The target was a rhodanese domain-containing protein from Campylobacterota.

Target sequence: MKKTILALLLLGTSLFADLKQAWATPEFMEKNPNINIIDIRTPGEWRETGIVKDSVPIMFFNEQGRYDIPQFIAALDKVVKKGEVFALICRTGSRTGEVSRFLAKDLGYNVIDLKGGIMNMMHMGYKPVKYLK

Starting minibinder sequence: QEEDLADVINEFLREYARSGMSFRELVRRYRRRLPPKEFRRFLRILRRMRDEFRRSRGGRPPADW

The predicted pose of the binder on its target:
């Protein structure tokens, strides 16, 4: 039983360029204090709510639903290294569900989709830090 | 060993974002770099990226893509 659990844990650490999902919670942040978290919302949203402490704001969809994949990838690669496991967060998880699938399946990123987004964080009592830009 | 096409695509995207070069001109450079079969796959991936979110969100690629 203990050896079986260890073998499953070792297999779980054998990373493929696959999408993973986790709930956006204060507990996730506490358990993963050094993970890069990319906030893909709009600047207006960052100003209104703030952002998760130490997260990096890099917009994917603007307010009109437009996107610029080359610009997003160039910005992302300045923050995350090749093979690095990182997380994406948006408002409710809808945008990150689409974007994380794309990043993992088409571009080989090791990305965690934070389900429920920053709204789930705040619902659980989390207080985002002020975005001053 | 063979160059990973995902790495080539990521390099293309970074260069396009930074260089100010037109999409068409940069694609032409990669035409010369890749074997014909790999270049056709490169174009299919770029076309898929251009259209990736169109159905779900009405997103639009860069104007010259």
């Amino acid at each position: 039983m203990k050896k079986t659990i260890l073998a499953l844990l070792l297999l779980g650490t054998s990373l493929f360029a696959d999408l993973k999902q986790a709930w956006a919670t204060p507990e996730f942040m506490e358990k993963n204090p050094n993970i890069n978290i990319i906030d893909i919302r709009t600047p207006g949203e960052w100003r209104e709510t703030g952002i998760v402490k130490d997260s990096v704001p890099i917009m994917f969809f603007n307010e009109q639903g437009r996107y610029d994949i080359p610009q997003f990838i160039a910005a992302l690669d300045k923050v995350v290294k090749k093979g690095e496991v990182f997380a994406l967060i948006c408002r409710t998880g809808s945008r990150t569900g689409e974007v994380s699938r794309f990043l993992a399946k088409d571009l080989g990123y090791n990305v965690i989709d934070l389900k429920g987004g920053i709204m789930n964080m705040m619902h659980m009592g989390y207080k985002p830090v002020k975005y001053l830009k | 060993q063979e160059e990973d096409l995902a790495d080539v695509i990521n390099e293309f995207l970074r260069e396009y974002a930074r260089s100010g070069m037109s999409f068409r001109e940069l694609v032409r450079r990669y035409r010369r770099r890749l074997p014909p079969k790999e270049f056709r796959r490169f174009l299919r991936i770029l076309r898929r990226m251009r259209d990736e979110f169109r159905r779900s969100r009405g997103g639009r690629p860069p104007a010259d893509w």

Every structure and effect described here comes from a computed model of the interface, not from measurement.

The first mutant changed binder Arg57, in helix 3, to Gln. The starting design, which served as the initial template, could not be placed reliably on the target, so the arginine had no known partners. The change was predicted to be tolerated, with no real gain. Placement remained uncertain, and the template stayed as it was.

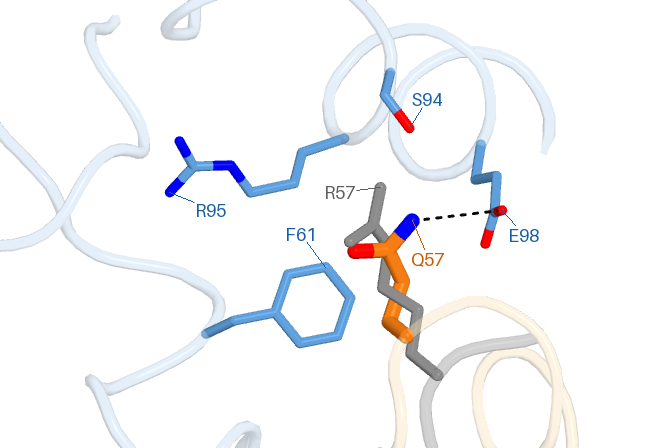
Binder Arg57 to Gln near target Phe61, Ser94, Arg95 and Glu98, with the old side chain gray, the new one orange and target residues blue. Here and below, any dashes link polar atoms that lie close in one sampled model; a bond that most other predictions lack is treated as absent in the text.

Three binder changes came together next: Leu13 to Phe in helix 1, Phe53 to Leu in helix 3 and Pro61 to Leu in the tail loop, all at positions without assignable contacts. The combination was predicted to be damaging and was dropped. With neither design docked convincingly, the structures offered no explanation.

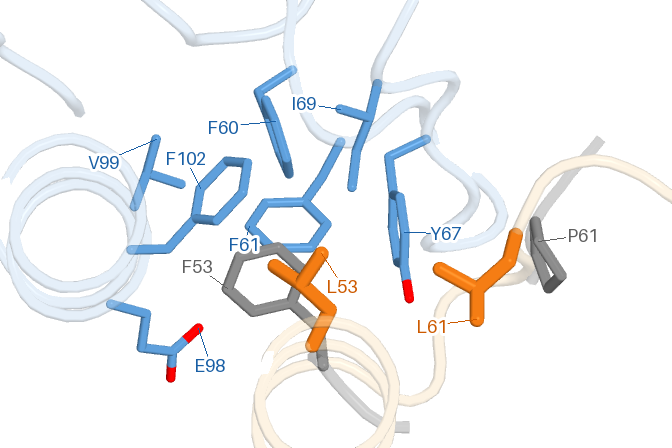
Binder Phe53 to Leu and Pro61 to Leu, with target Phe60, Phe61, Tyr67 and Phe102.

Binder Pro62, another tail residue with undefined partners, was changed to Ser. This was predicted to be advantageous, and the mutant became the template. The binder now had a definite position, in which Ser62 lay against target Asp68 and made a backbone-to-backbone hydrogen bond with target Tyr67. Proline restricts the main chain and lacks an amide hydrogen, so removing it may have freed the tail to pair with this target loop.

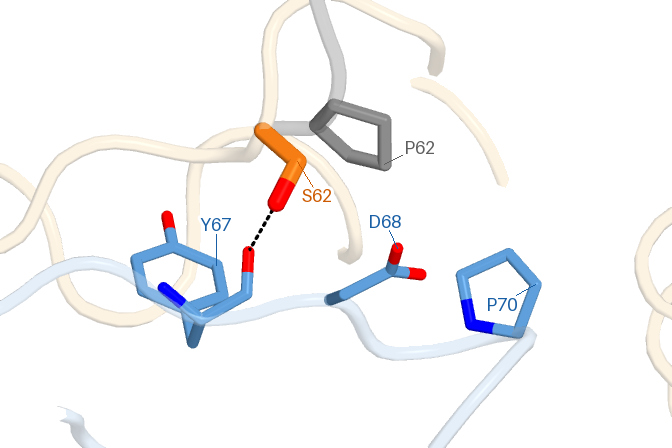
Binder Pro62 to Ser, with target Tyr67, Asp68 and Pro70.

In helix 1, binder Ala17 rested on target Pro70 and was changed to His. The prediction was that this was damaging, so alanine stayed. His17 touched target Pro70, Gln71 and Ala74, but the wider contact brought no benefit. A bulky ring probably fitted poorly where the two helices came close.

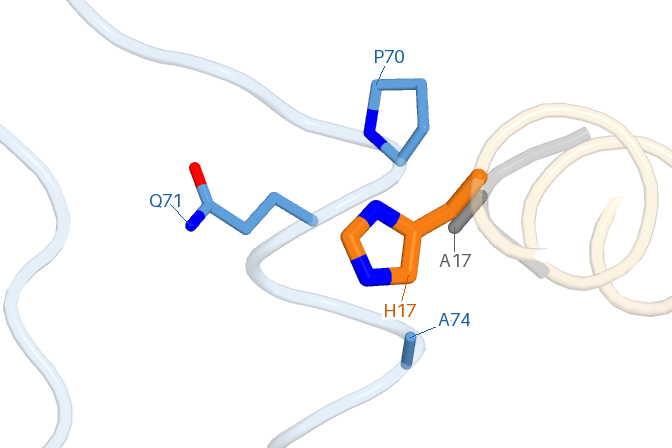
Binder Ala17 to His, with target Pro70, Gln71 and Ala74.

The next mutant combined binder Asp4 to Pro and Asn10 to Arg in helix 1 with Met49 to Ala in helix 3. Asp4 had no consistent partner, Asn10 touched target Leu107 and hydrogen-bonded to its backbone, and Met49 lay against target Phe102, Asp106 and Leu107. The set was predicted to be highly advantageous, and all three changes entered the template. Arg10 kept the asparagine's interactions and also reached target Tyr109, while Ala49 retained only target Phe102 and Pro4 stayed off the interface. Arginine's longer reach may have helped, although no change was tested alone.

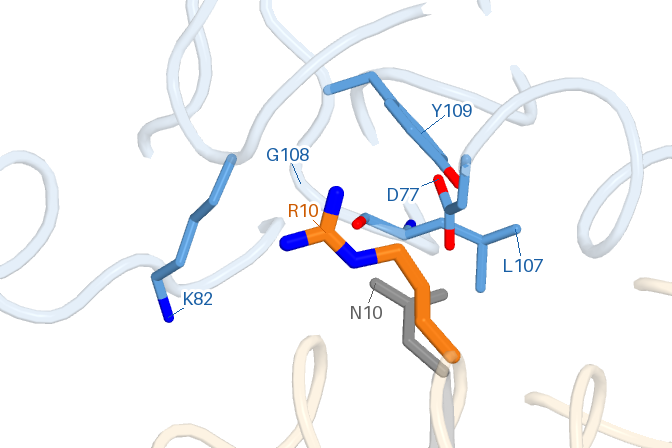
Binder Asn10 to Arg, with target Asp77, Lys82, Leu107 and Tyr109.

Binder Pro4, which made no lasting contact with the target, was then changed to Tyr. The swap was predicted to be tolerated but neutral, and was not kept. Tyrosine found no stable partner either, suggesting that this end of helix 1 mattered little to the interface.

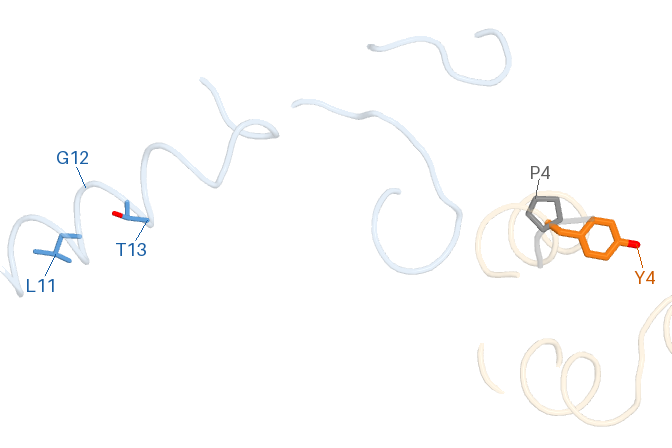
Binder Pro4 to Tyr, with target Leu11, Gly12 and Thr13.

Another mutant changed binder Arg57 to His. In this template the arginine touched target Phe61 and the like-charged Arg95, hydrogen-bonded to target Ser94 and formed a salt bridge with target Glu98. Histidine was predicted to be tolerated, leaving the template unchanged. It lay against target Phe61, Arg95 and Glu98 without the hydrogen bond or salt bridge. Relief of charge repulsion may have offset those losses.

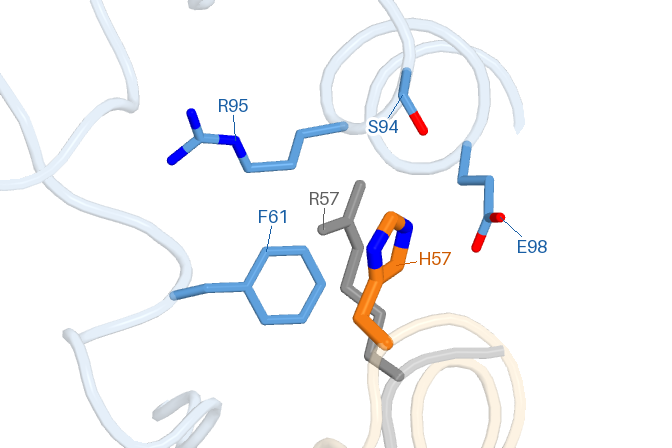
Binder Arg57 to His, with target Phe61, Ser94, Arg95 and Glu98.

Binder Arg14, in helix 1, formed a salt bridge with target Asp77 and was changed to Val. With little difference either way, the change was predicted to be tolerated and was not adopted. Val14 settled against target Ile73 and Ala74, so nonpolar packing apparently made up for the missing charge pair.

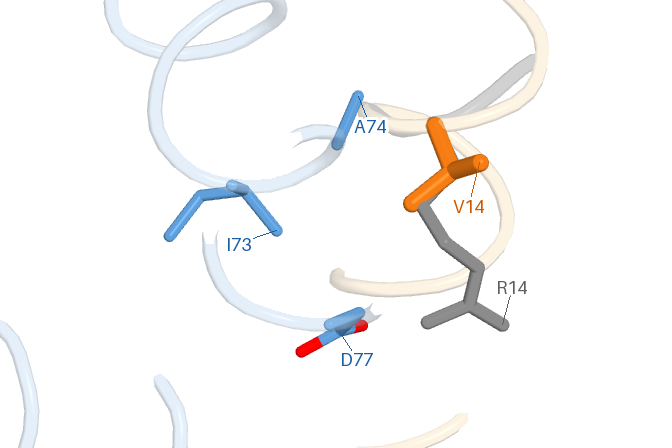
Binder Arg14 to Val, with target Ile73, Ala74 and Asp77.

Binder Ala49, whose only partner was target Phe102, was changed to Lys. Predicted to be advantageous, this mutant became the template. Lys49 lay along target Phe102 and Leu107 and hydrogen-bonded to the backbone of target Phe102 and Lys105. Its hydrocarbon stem probably covered the nonpolar patch while its amine met carbonyls at the end of the target helix. That seemed to outweigh contacts lost elsewhere, between binder Leu13, Arg50 and Ser62 and target Leu107, Tyr67 and Asp68, respectively.

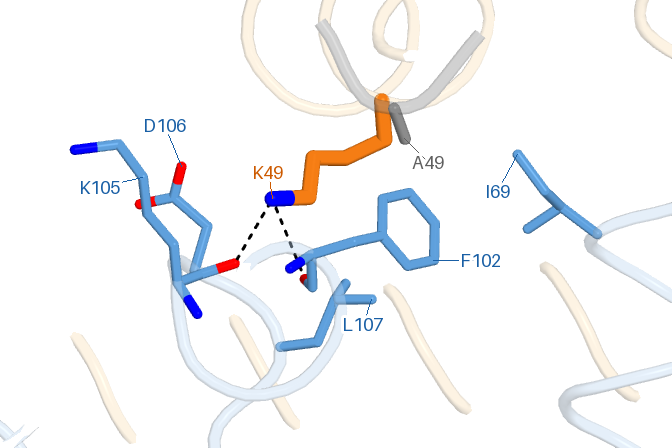
Binder Ala49 to Lys, with target Phe102, Lys105, Asp106 and Leu107.

Binder Arg10 to Met was then combined with Arg50 to Tyr and Arg57 to Glu in helix 3. Arg10 had touched target Ile73 and Tyr109 and bonded to the backbone of target Leu107. Arg50 only grazed target Tyr67 and Ile69, while Arg57 engaged target Phe61, Ser94 and Glu98. This mutant was predicted to be severely damaging and was discarded. It had no reliable placement. Methionine could not donate the arginine's hydrogen bond, and glutamate would have faced the acidic target Glu98, but the contributions could not be separated.

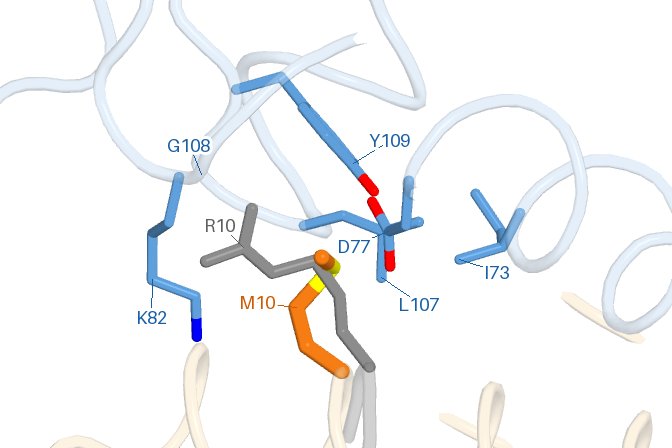
Binder Arg10 to Met, with target Ile73, Asp77, Leu107 and Tyr109.

Binder Arg57, with its contacts to target Phe61, Ser94 and Glu98, was next changed to Leu alone. The effect was predicted to be strongly damaging, and arginine was retained. Leu57 merely brushed target Arg66. Binder Lys49 also traded its backbone hydrogen bonds and its contact with target Leu107 for a salt bridge with target Asp106, and new packing by binder Leu13 and Phe53 did not compensate. Given the histidine result, this site probably needed a polar side chain more than a salt bridge as such.

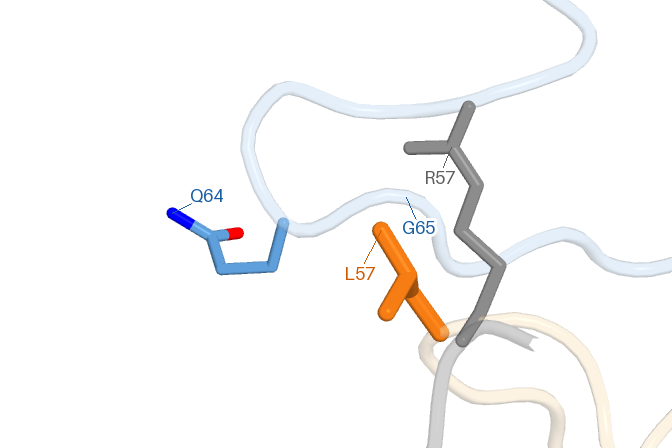
Binder Arg57 to Leu, with the old binder laid onto the new pose beside target Gln64 and Gly65.

Binder Arg10 to Leu replaced the side chain that spanned target Ile73, Tyr109 and the Leu107 backbone. It was predicted to be very damaging and was set aside. The binder no longer docked in a dependable way. Leucine is shorter and lacks the hydrogen-bond donor that both asparagine and arginine had offered, which likely explained the loss.

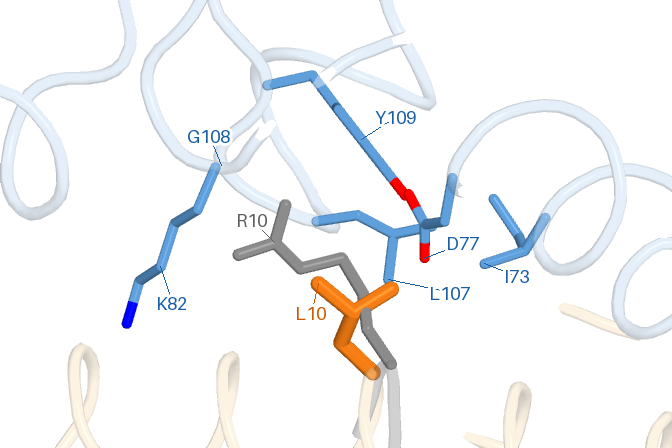
Binder Arg10 to Leu, with target Ile73, Asp77, Leu107 and Tyr109.

A further mutant joined binder Ala17 to His, Ser19 to Thr and Arg57 to Leu. Ala17 now touched target Pro70 and Gln71, bonding to the latter through its own backbone. Ser19, in helix 1, had no regular partner, and Arg57 held target Phe61, Ser94 and Glu98. Together the changes were predicted to be heavily damaging, and none was kept. The binder shifted: His17 added target Ala74, Thr19 and Leu57 made no persistent contact, and binder Lys49 lost its backbone bonds. His17 and Leu57 had each been unfavorable alone, so the result said little about Thr19.

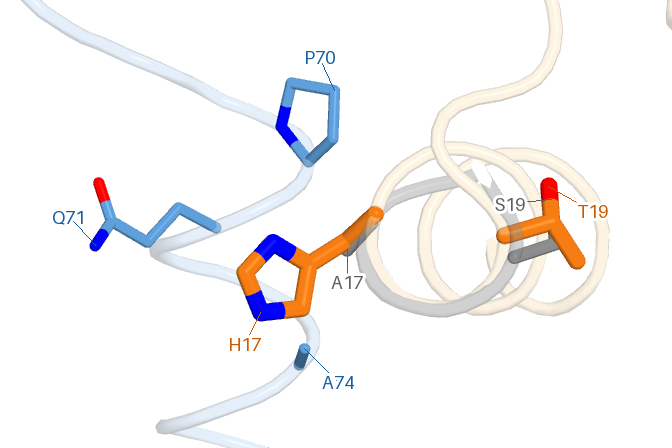
Binder Ala17 to His and Ser19 to Thr, with target Pro70, Gln71 and Ala74.

Binder helix 1 then received Ala6 to Pro, Ile9 to Val and Tyr16 to Ala. Ala6 and Ile9 had rested on target Leu107, and Tyr16 on target Pro70. The trio was predicted to be severely damaging and was rejected. No trustworthy complex emerged. Proline may have distorted the helix while the smaller side chains thinned its packing, though no single change could be blamed.

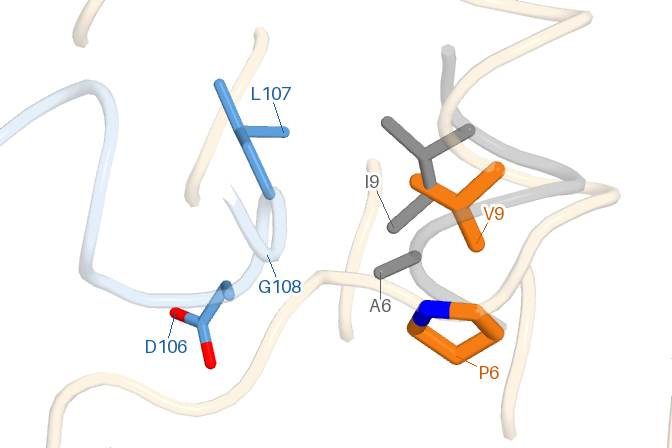
Binder Ala6 to Pro and Ile9 to Val, laid onto the template's pose beside target Asp106, Leu107 and Gly108.

Binder Ala17, seated against target Pro70 and Gln71, was changed to Glu. Glutamate was predicted to be strongly damaging, so the template stood. It touched target Pro70, Gln71 and Ala74 and bonded to the Gln71 backbone, but brought its negative charge near target Asp68. Binder Lys49 again exchanged its backbone bonds for target Asp106. Repulsion probably added to the size problem suggested by histidine.

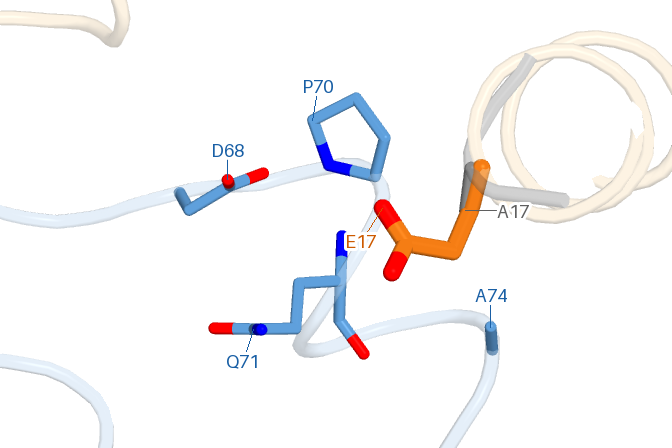
Binder Ala17 to Glu, with target Asp68, Pro70, Gln71 and Ala74.

Binder Arg14, which touched target Ala74 and paired with target Asp77, was changed to Ala. This was predicted to be highly damaging and was not carried forward. The binder's position became uncertain. Valine had been tolerated in an earlier template, so the site seemed to need either a salt bridge or enough bulk to pack, and alanine supplied neither.

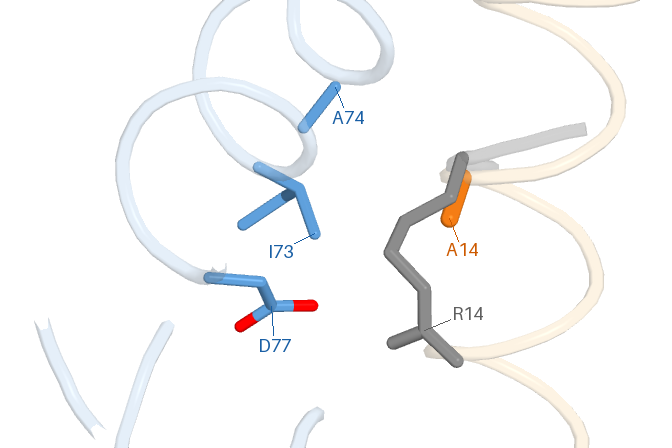
Binder Arg14 to Ala, with target Ile73, Ala74 and Asp77.

The best design was the template carrying Asp4 to Pro, Asn10 to Arg, Met49 to Lys and Pro62 to Ser. It was predicted to be far better than the start, with a confidently modelled interface.

Final sequence: QEEPLADVIREFLREYARSGMSFRELVRRYRRRLPPKEFRRFLRILRRKRDEFRRSRGGRPSADW

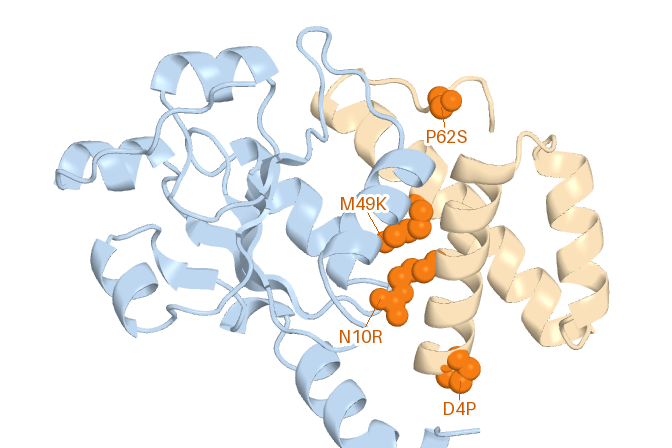
The final complex, with the target pale blue, the binder pale orange and side chains that differ from the start as orange spheres.

Overall, the predictions favored a binder that met this target with helices 1 and 3. On helix 1, they preferred a long hydrogen-bond donor at position 10 for the target Leu107 backbone, arginine or a packing side chain at 14, and a small residue at 17. Binder Ala6, Ile9, Leu13 and Tyr16 supplied nonpolar contact around target Leu107 and Pro70. On helix 3, the preferences were lysine at 49, reaching the backbone of target Phe102 and Lys105, and arginine or histidine at 57, beside target Glu98. Between them, binder Phe53 sat among target Phe60, Phe61, Tyr67 and Phe102, although it was never changed alone. In the tail, serine was favored over proline at 62, even though its contacts did not persist. The predictions argued against leucine at binder positions 10 or 57, alanine at 14, bulk or negative charge at 17 and, less certainly, proline or trimmed side chains along the contact face of helix 1.